# Fitting an antibody to the helices and loop of human eL38

How does an antibody grip a surface where greasy side chains lie among long, positively charged ones, and where a loop offers mostly backbone for hydrogen bonding? This is the problem posed by a site on human large ribosomal subunit protein eL38. All structures and binding effects described here come from computational prediction, with no laboratory measurement behind them.

Target sequence: MPRKIEEIKDFLLTARRKDAKSVKIKKNKDNVKFKVRCSRYLYTLVITDKEKAEKLKQSLPPGLAVKELK

Starting antibody Fv: VH: EVQLVQSGAEVKKPGESLKISCKGSGYGFIYSWIAWVRQMPGKGLEWMGMILIAYGLTRYSPSFQGQVTISADKSITTAYLQWSSLKASDTAMYYCARDNSRTRTAFAYWGQGTLVTVSS VL: DIVMTQTPLSSPVTLGQPASISCRSSQSLLASDGNNWLSWLQQRPGQPPRLLIYKASNRASGVPDRFSGSGAGTDFTLKISRVEAEDVGVYYCMQEFGGSITFGGGTKVEIK

A model of the two together, with the target as the first chain:
């Protein structure tokens, strides 16, 4: 089931969970979407600030598969 | 160049408090996970926990949860490891380590270590 | 937690001869992107650890090509093709795949 995350720190905590499997990043014209797949849910964070999105990419944990779409 | 500079060696008595530091340089330091690693004399490496300074996030190894406090001061790009009451068994070398965000590899950069000696 | 088991515990080697260190994980370290999230660290006497190999087979910056990593899933190997005096130290495998970090017990490489 999809779920929205509103804060960067909550997304990062989710990405650090033992059941986090992968992250997908999609750049749209007005935002960047980060999606973390866990066992039960797909969690989505939407960021409009491109600089904050680049910093979030830097902070994604090692050991987690990351794919940038498009 | 990425450097992690740790505070100097400490000689303490059981029951005393202690706070040791790991200062990073470079723009990306606060957006990287900074880990603390213990190495007891003649022993291997043990992960204690880590901090992501930019967002105030901390993770602890179950073995160290409640035993130490990991904190930071973002304004001086410094992470801390802290004991409220030291034990003789806390005698060890303590390292900080940082990942490489470009290659997404853990523990790519290491501090020089802080030797903590706790004895009566 | 993922348990990392290293063998041998000690590896005495003649200068110029190869060394081989094994690491086995209790769970597969193969991620959905095809990477095996296994690293090798070197700790020379009196020095901090340094990263040698990441993602099972990639040499970190400044690491000589006599060091190579191989393996997949649960079984990994670090090889030194010709051991030099500066290679003396303890080698650790390490994983961050399961949301926590665990190290192998270490393998001491020494000159006999």
């Amino acid at each position: 089931m999809p779920r929205k995350i509103e804060e960067i720190k909550d997304f990062l905590l989710t990405a650090r969970r033992k059941d986090a499997k992968s992250v997908k990043i999609k750049k749209n014209k007005d935002n960047v979407k980060f999606k973390v797949r866990c066992s039960r849910y797909l969690y989505t964070l939407v960021i409009t600030d491109k600089e904050k999105a680049e910093k979030l990419k830097q902070s994604l944990p090692p050991g987690l598969a990351v794919k940038e779409l498009k | 160049e990425v450097q992690l500079v740790q505070s100097g060696a400490e000689v303490k008595k059981p029951g005393e408090s202690l706070k040791i530091s790991c200062k990073g340089s470079g723009y990306g330091f606060i957006y990287s996970w900074i880990a603390w690693v213990r190495q007891m004399p003649g022993k291997g490496l043990e992960w204690m926990g880590m901090i992501l300074i930019a967002y105030g996030l901390t993770r602890y190894s179950p073995s160290f949860q409640g035993q130490v406090t990991i904190s930071a001061d973002k304004s001086i790009t410094t992470a801390y490891l802290q004991w409220s009451s030291l034990k003789a068994s806390d005698t060890a070398m303590y390292y900080c380590a940082r990942d490489n965000s470009r290659t997404r590899t853990a523990f790519a950069y290491w501090g020089q270590g802080t030797l903590v000696t706790v004895s009566s | 937690d993922i348990v990392m088991t290293q063998t041998p515990l000690s590896s005495p080697v003649t200068l110029g001869q190869p060394a081989s260190i094994s690491c086995r994980s209790s769970q597969s370290l193969l991620a959905s992107d095809g990477n095996n999230w296994l690293s090798w660290l070197q700790q020379r006497p009196g020095q901090p650890p340094r990263l040698l190999i990441y993602k099972a087979s990639n040499r970190a910056s400044g690491v000589p090509d006599r060091f190579s990593g191989s393996g997949a899933g649960t079984d990994f190997t670090l090889k030194i093709s010709r051991v030099e005096a500066e290679d003396v130290g303890v080698y650790y495998c390490m994983q961050e795949f399961g949301g926590s970090i665990t190290f192998g017990g270490g393998t001491k490489v020494e000159i006999k």

Binder residues carry H: for the heavy chain or L: for the light chain, and unprefixed residues belong to the target. Numbering runs sequentially along each chain and follows no antibody scheme.

At the start, CDR-H2 lies against the helix bearing Ile8, Lys9, Leu12, Leu13 and Arg16. CDR-H1 meets a second helix at Lys55, Gln58 and Ser59, while CDR-H3 and the light chain flank the loop from Leu60 to Ala65. Each mutant is made from the incumbent, the best design so far, and compared with it.

## CDR-H3 at the target loop

H:R104N replaces an arginine that hydrogen-bonds to the backbone of Pro61 and Leu64 and rests against Val66. Relative to the incumbent, the mutant is predicted to be a poorer binder. Asparagine keeps only the Leu64 bond, and several heavy-chain contacts with Gln58 disappear. It may be too small to fill this space.

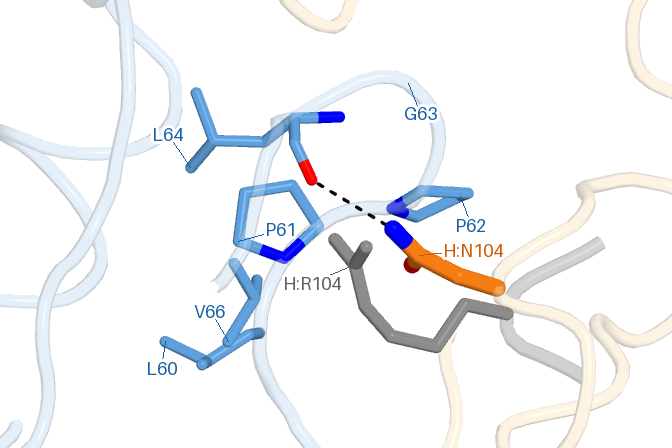
H:R104N is shown beside Pro61, Leu64 and Val66, with the old side chain gray, the new one orange and target residues blue. Only one of the repeated predictions is pictured each time, with dashes for its possible hydrogen bonds; the text goes by what most predictions agree on, which may be fewer bonds.

H:R104L puts a hydrocarbon side chain in place of the same loop-binding arginine. Predicted affinity is down. Leucine finds no stable contact and the binder shifts on the target, plausibly because this side chain cannot hydrogen-bond to the exposed backbone.

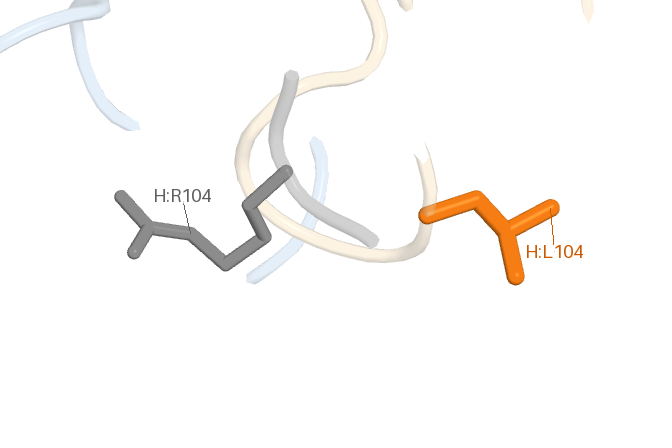
H:R104L is shown with the old binder laid onto the new pose and no target residue near enough to draw.

## CDR-H2 and CDR-H1 against the helices

H:L57I/H:D99S/L:F97L alters a leucine lying on Lys9, Leu12 and Leu13, an aspartate grazing Pro62 and a phenylalanine grazing Gly63. With these substitutions present, the binder's hold is expected to tighten, and the mutant becomes the incumbent. H:Ile57 keeps the helix contacts and adds Arg16, H:Ser99 has no stable contact, and L:Leu97 still grazes Gly63. Elsewhere, H:Trp33 settles against Pro61 and Pro62, and the H:Thr58 backbone bonds to Arg16. Better seating may explain the gain, but no single substitution can take the credit.

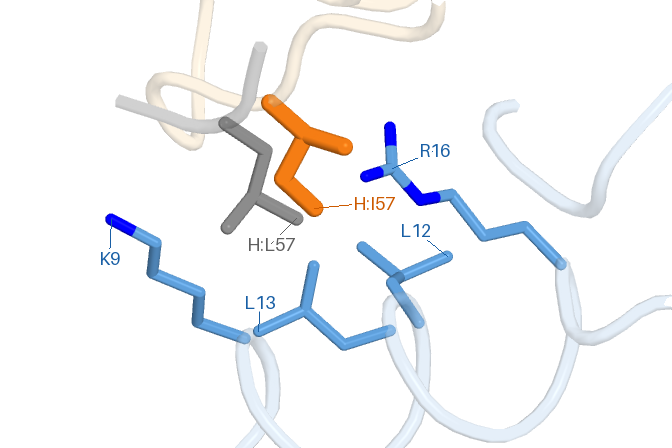
H:L57I is shown with Lys9, Leu12, Leu13 and Arg16.

H:L52Y/H:I57L/H:R104L changes the leucine against Leu12 and Ser59, the isoleucine on the first helix, and the arginine now touching Gly63 and Val66. For this mutant, computed binding strength shrinks sharply. H:Tyr52 adds a hydrogen bond to Ser59, but H:Leu57 loses Arg16, H:Leu104 disengages, and the shifted pose strips H:Trp33 of its contacts with Ser59 and both prolines. H:R104L is already unfavorable alone, and the bulky tyrosine may add to the disturbance.

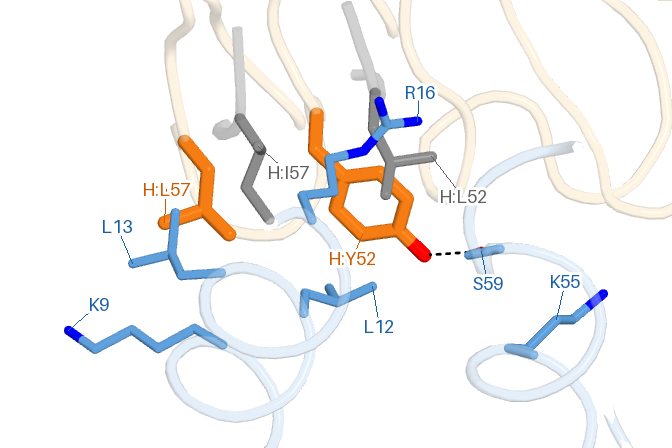
H:L52Y/H:I57L is shown with Lys9, Leu12, Leu13, Arg16 and Ser59.

H:I53L changes a CDR-H2 residue with no lasting target contact. The substitution makes a better predicted binder than the incumbent and is carried forward. Leucine makes no lasting contact either, so the contacts do not explain the gain.

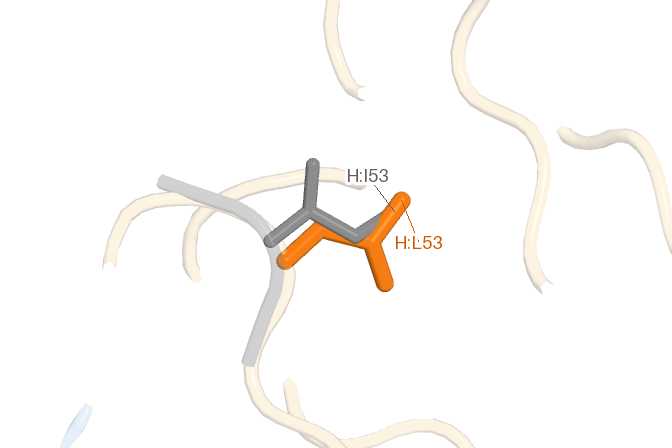
H:I53L is shown with no target residue close enough to draw.

H:W33Y replaces the CDR-H1 tryptophan that bonds to the Ser59 backbone and covers Pro61 and Pro62. Modelled affinity falls. Tyrosine keeps those partners, but H:Met50 loses Pro62 and H:Leu52 loses Leu12. The larger indole ring may support the packing of its neighbors.

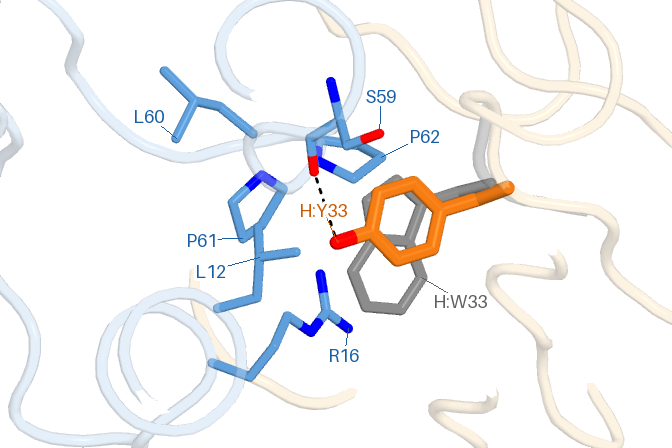
H:W33Y is shown with Leu12, Arg16, Ser59, Pro61 and Pro62.

## CDR-H3 and CDR-L3 around Gly63

H:R104L/H:F107L/L:S100T replaces the arginine touching Gly63, Leu64 and Val66, along with two residues that lack stable target contacts. With all three in place, the hold is predicted to loosen. H:Leu104 now lies against Leu60 and Val66 and keeps the backbone bond with Gly63, but loses the Leu64 bond. The other two remain out of contact. The result fits a poor match for leucine at 104, although this mutant does not isolate it.

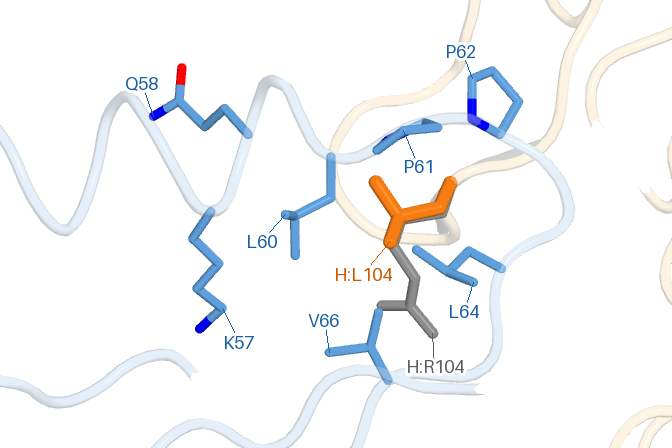
H:R104L is shown with Leu60, Pro61, Pro62, Leu64 and Val66.

H:I57L/H:T105D/L:G98A changes the isoleucine on Lys9, Leu12 and Leu13, a threonine brushing Pro62, and a glycine whose backbone bonds to that of Gly63. The mutant's predicted binding strength shrinks. H:Leu57 keeps its helix partners and H:Asp105 still only brushes Pro62, while L:Ala98 loses the backbone bond. Either the new charge or the alanine could unsettle the loops, but their effects cannot be separated here.

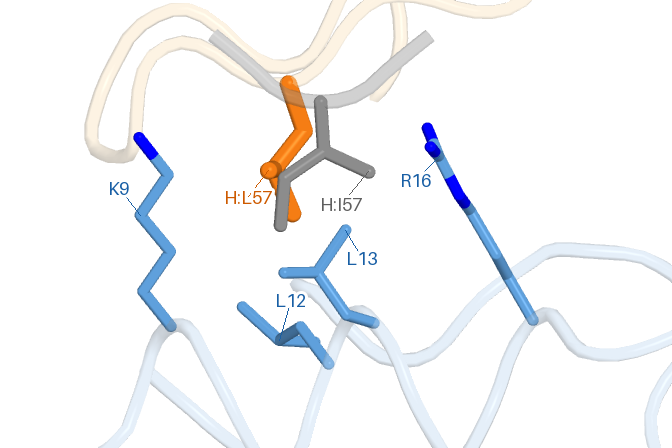
H:I57L is shown with Lys9, Leu12, Leu13 and Arg16.

L:G98Q changes only that glycine bonded to Gly63. Relative to the incumbent, it gives an equivalent predicted binder and is not adopted. Glutamine preserves the Gly63 bond and adds another to the Ala20 backbone. There is evidently room for a side chain, but an exposed hydrogen bond may earn little because water already satisfies both partners.

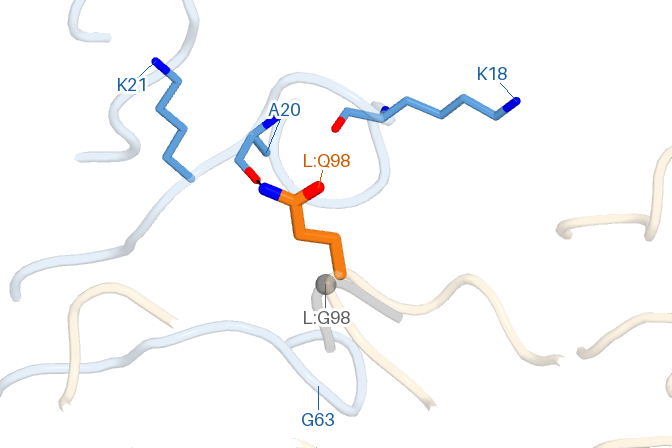
L:G98Q is shown with Lys18, Ala20, Lys21 and Gly63.

## The helical faces and the adjoining loop

H:Y31T replaces a tyrosine that leans on Lys55 and bonds through its backbone to Ser59. Predicted affinity is slightly down. Threonine touches Lys55 and Gln58 but lacks the Ser59 bond. An aromatic ring may cover the lysine's hydrocarbon stem a little better.

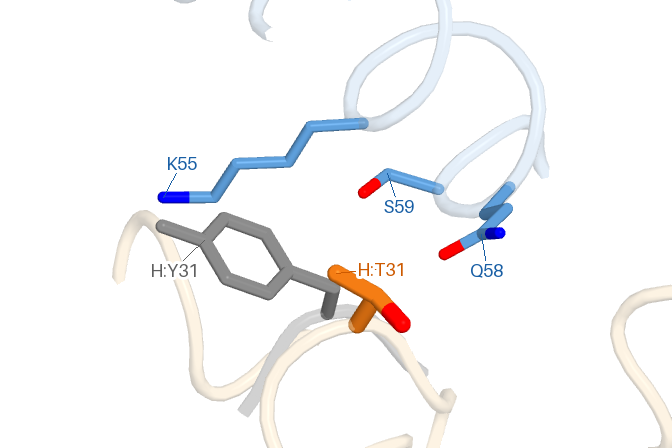
H:Y31T is shown with Lys55, Gln58 and Ser59.

H:I57L, now alone, exchanges the isoleucine on Lys9, Leu12 and Leu13 for its isomer. With leucine present, the modelled hold stays about the same, and the incumbent stands. The same helix residues are covered, so branching seems to matter little. In hindsight, the other substitutions probably account for the earlier outcomes involving this swap.

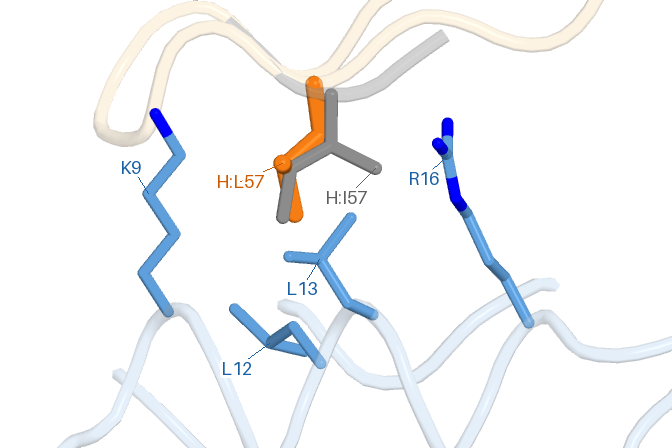
H:I57L is shown against Lys9, Leu12, Leu13 and Arg16.

H:R104H replaces the arginine that bonds to Gly63 and Leu64 and rests on Val66. For this mutant, predicted binding strength persists, and arginine stays. Histidine keeps the backbone bond with Gly63 and leans on Gln58, giving up Leu64 and Val66. Those two contacts therefore look dispensable. Given the asparagine and leucine results, the position may prefer a side chain that is both fairly large and polar.

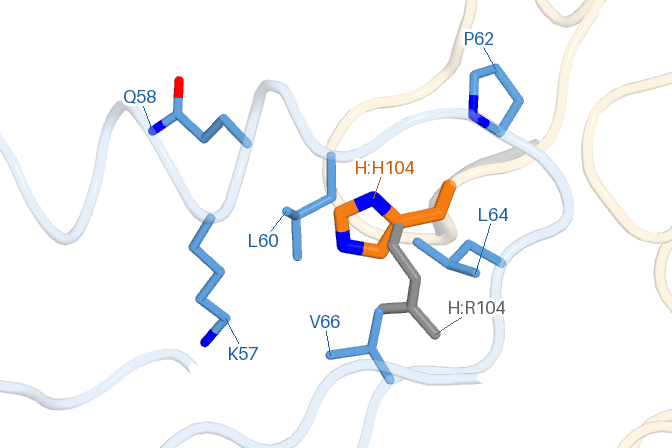
H:R104H is shown with Gln58, Leu60, Leu64 and Val66.

L:S100T adds a methyl group to a CDR-L3 serine with no stable target contact. The predicted binder is on a par with the incumbent, which remains. Threonine also stays out of contact, although H:Arg104 engages Pro61 and Leu64 further. This substitution is thus an unlikely cause of the loss in the earlier triple mutant.

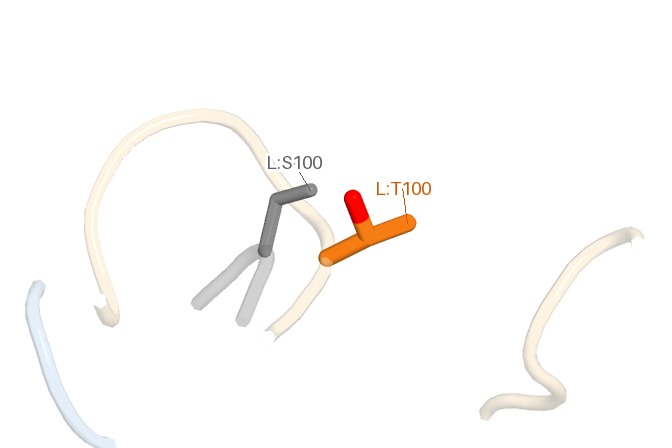
L:S100T is shown with no target residue in drawing range.

## Around Arg16 and the prolines

H:I57E/H:R59D/H:S101I changes the isoleucine on the first helix, an arginine that lies along Arg16 and bonds to its backbone, and a serine against Gln58. Computed affinity is flat, so the incumbent is kept. Both new acids form salt bridges with Arg16, H:Glu57 still covers Lys9, Leu12 and Leu13, and H:Ile101 touches Gln58. The cost of stripping water from the charges may cancel their attraction.

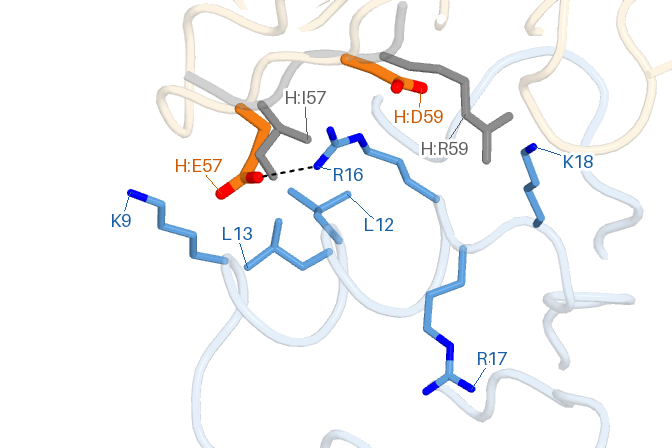
H:I57E/H:R59D is shown with Lys9, Leu12, Leu13, Arg16 and Arg17.

H:A54K replaces a CDR-H2 alanine that has no lasting target contact. It makes a slightly better predicted binder, which becomes the incumbent. Lysine has no lasting contact either, leaving the small gain unexplained.

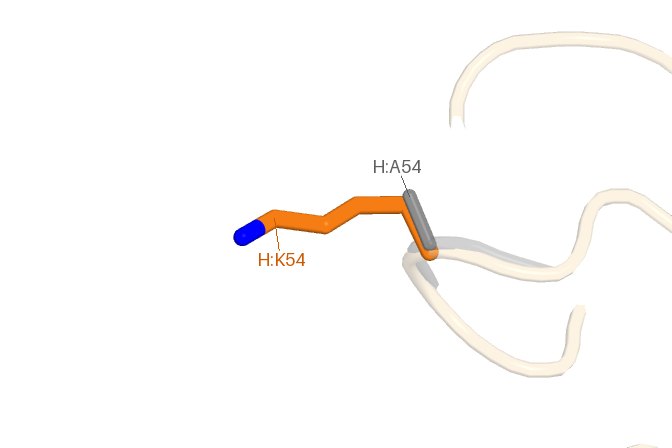
H:A54K is shown with no target residue near enough to draw.

H:W33Y, on this new background, again replaces the tryptophan on Ser59, Pro61 and Pro62. Predicted affinity drops. Tyrosine retains those partners and even adds Leu60, yet H:Met50 again loses Pro62 and H:Leu52 again loses Leu12. The repetition supports the inference that tryptophan organizes the packing around it.

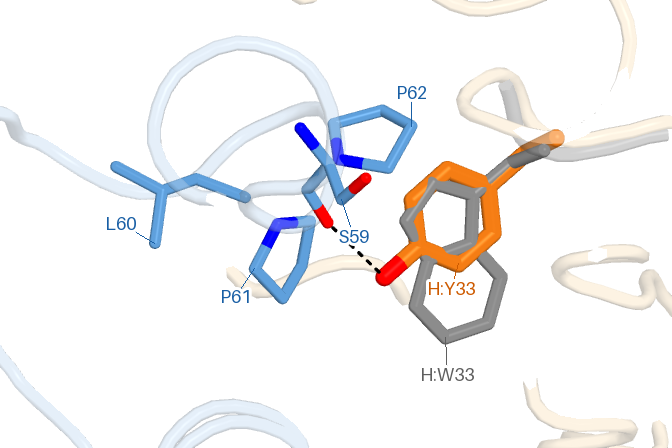
H:W33Y is shown with Ser59, Leu60, Pro61 and Pro62.

H:K54G removes the lysine side chain, which has no stable partner on the target. The mutant is predicted to bind as well as the incumbent, and lysine is retained. Glycine is likewise out of contact. Positive charge is therefore an unlikely explanation for lysine's small edge over alanine.

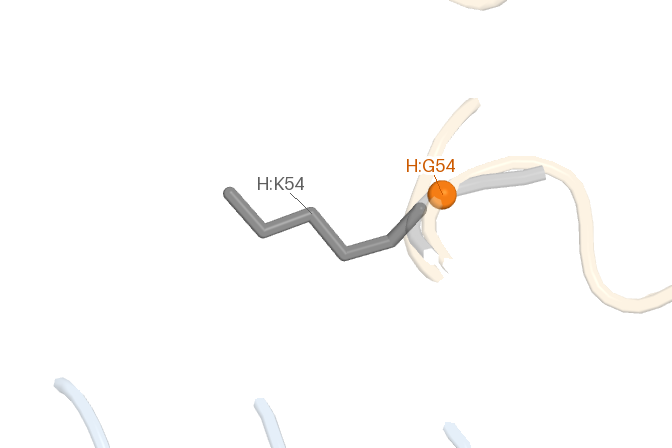
H:K54G is shown with no target residue close enough to include.

H:I57E, by itself, puts an acid in place of the isoleucine on Lys9, Leu12 and Leu13. Modelled affinity is far down. Glutamate forms a salt bridge with Arg16 but leaves all three former partners, while H:Thr58 and H:Arg59 lose their Arg16 contacts. In the earlier triple mutant, glutamate still covers the helix patch, which suggests that uncovering it and disturbing the neighbors cost more than the salt bridge returns.

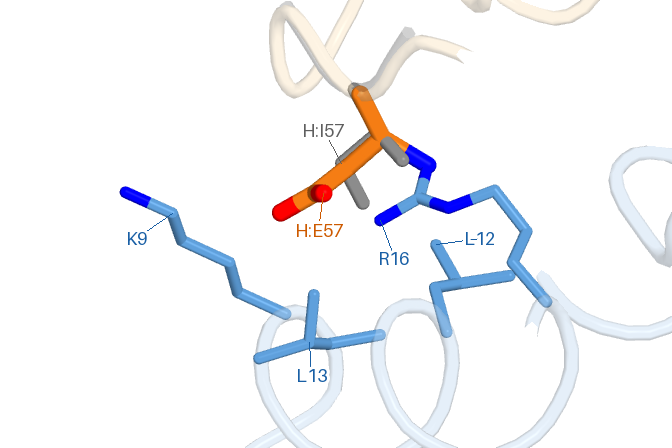
H:I57E is shown with Lys9, Leu12, Leu13 and Arg16.

## The light-chain side of the loop

H:S99D/L:W37F/L:G98Q changes a serine brushing Pro62, a tryptophan against Gly63 and the glycine bonded to the Gly63 backbone. For this mutant, computed binding strength is about unchanged, and the incumbent stays. H:Asp99 grazes Gln58, L:Phe37 touches Gly63 and Leu64, and L:Gln98 keeps the backbone bond. This side of the interface seems to accept a smaller aromatic ring, at least in this combination.

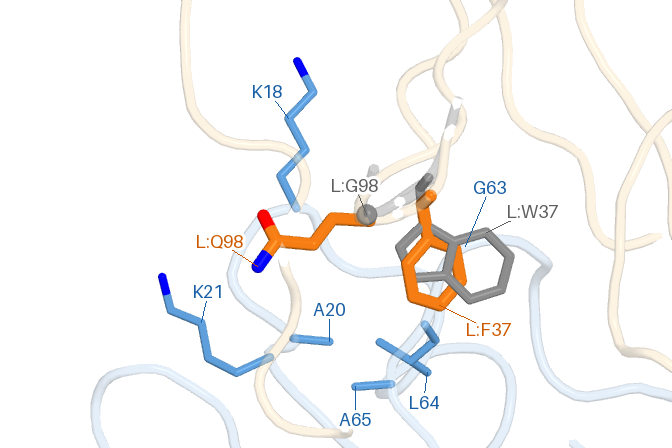
L:W37F/L:G98Q is shown with Lys18, Ala20, Gly63, Leu64 and Ala65.

## The interface as a whole

The best design overall carries H:I53L/H:A54K/H:L57I/H:D99S/L:F97L. It is predicted to bind far better than the start, and its interface is modelled with confidence.

Final antibody Fv: VH: EVQLVQSGAEVKKPGESLKISCKGSGYGFIYSWIAWVRQMPGKGLEWMGMILLKYGITRYSPSFQGQVTISADKSITTAYLQWSSLKASDTAMYYCARSNSRTRTAFAYWGQGTLVTVSS VL: DIVMTQTPLSSPVTLGQPASISCRSSQSLLASDGNNWLSWLQQRPGQPPRLLIYKASNRASGVPDRFSGSGAGTDFTLKISRVEAEDVGVYYCMQELGGSITFGGGTKVEIK

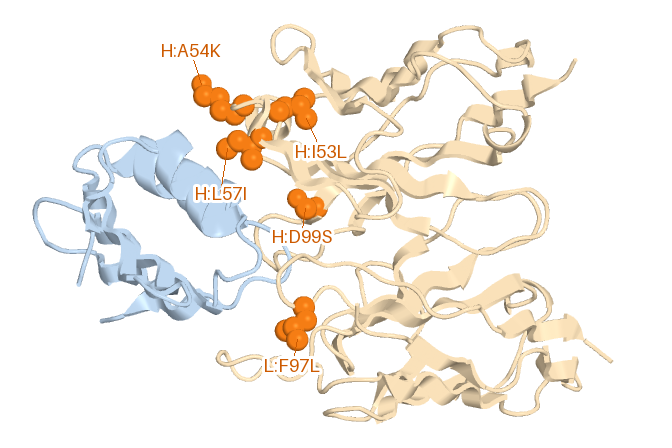
The final complex is shown with the target pale blue, the binder pale orange and side chains that differ from the start as orange spheres.

On the first helix, the predictions favor hydrophobic cover. Isoleucine or leucine at H:57 lies over Lys9, Leu12 and Leu13, with H:Leu52 and H:Tyr55 alongside, while H:Thr58 and H:Arg59 engage Arg16. Acids facing Arg16 bring no predicted gain despite their salt bridges, and a lone glutamate at H:57 is best avoided. Where the second helix runs into the loop, the predictions favor tryptophan over tyrosine at H:33, sharing Pro62 with H:Met50, and mildly favor tyrosine over threonine at H:31.

Along the loop, they favor a sizeable polar residue at H:104, arginine or histidine, over asparagine or leucine. The light chain meets Gly63 with an aromatic ring at L:37 and the backbone of L:98, where glycine and glutamine both serve. Just outside the contact surface, they favor leucine at H:53 and, slightly, lysine over alanine at H:54, with glycine doing about as well as lysine. Overall, the predictions favor preserving the packing on the helix and the prolines, and they disfavor giving it up for a new hydrogen bond or charge pair.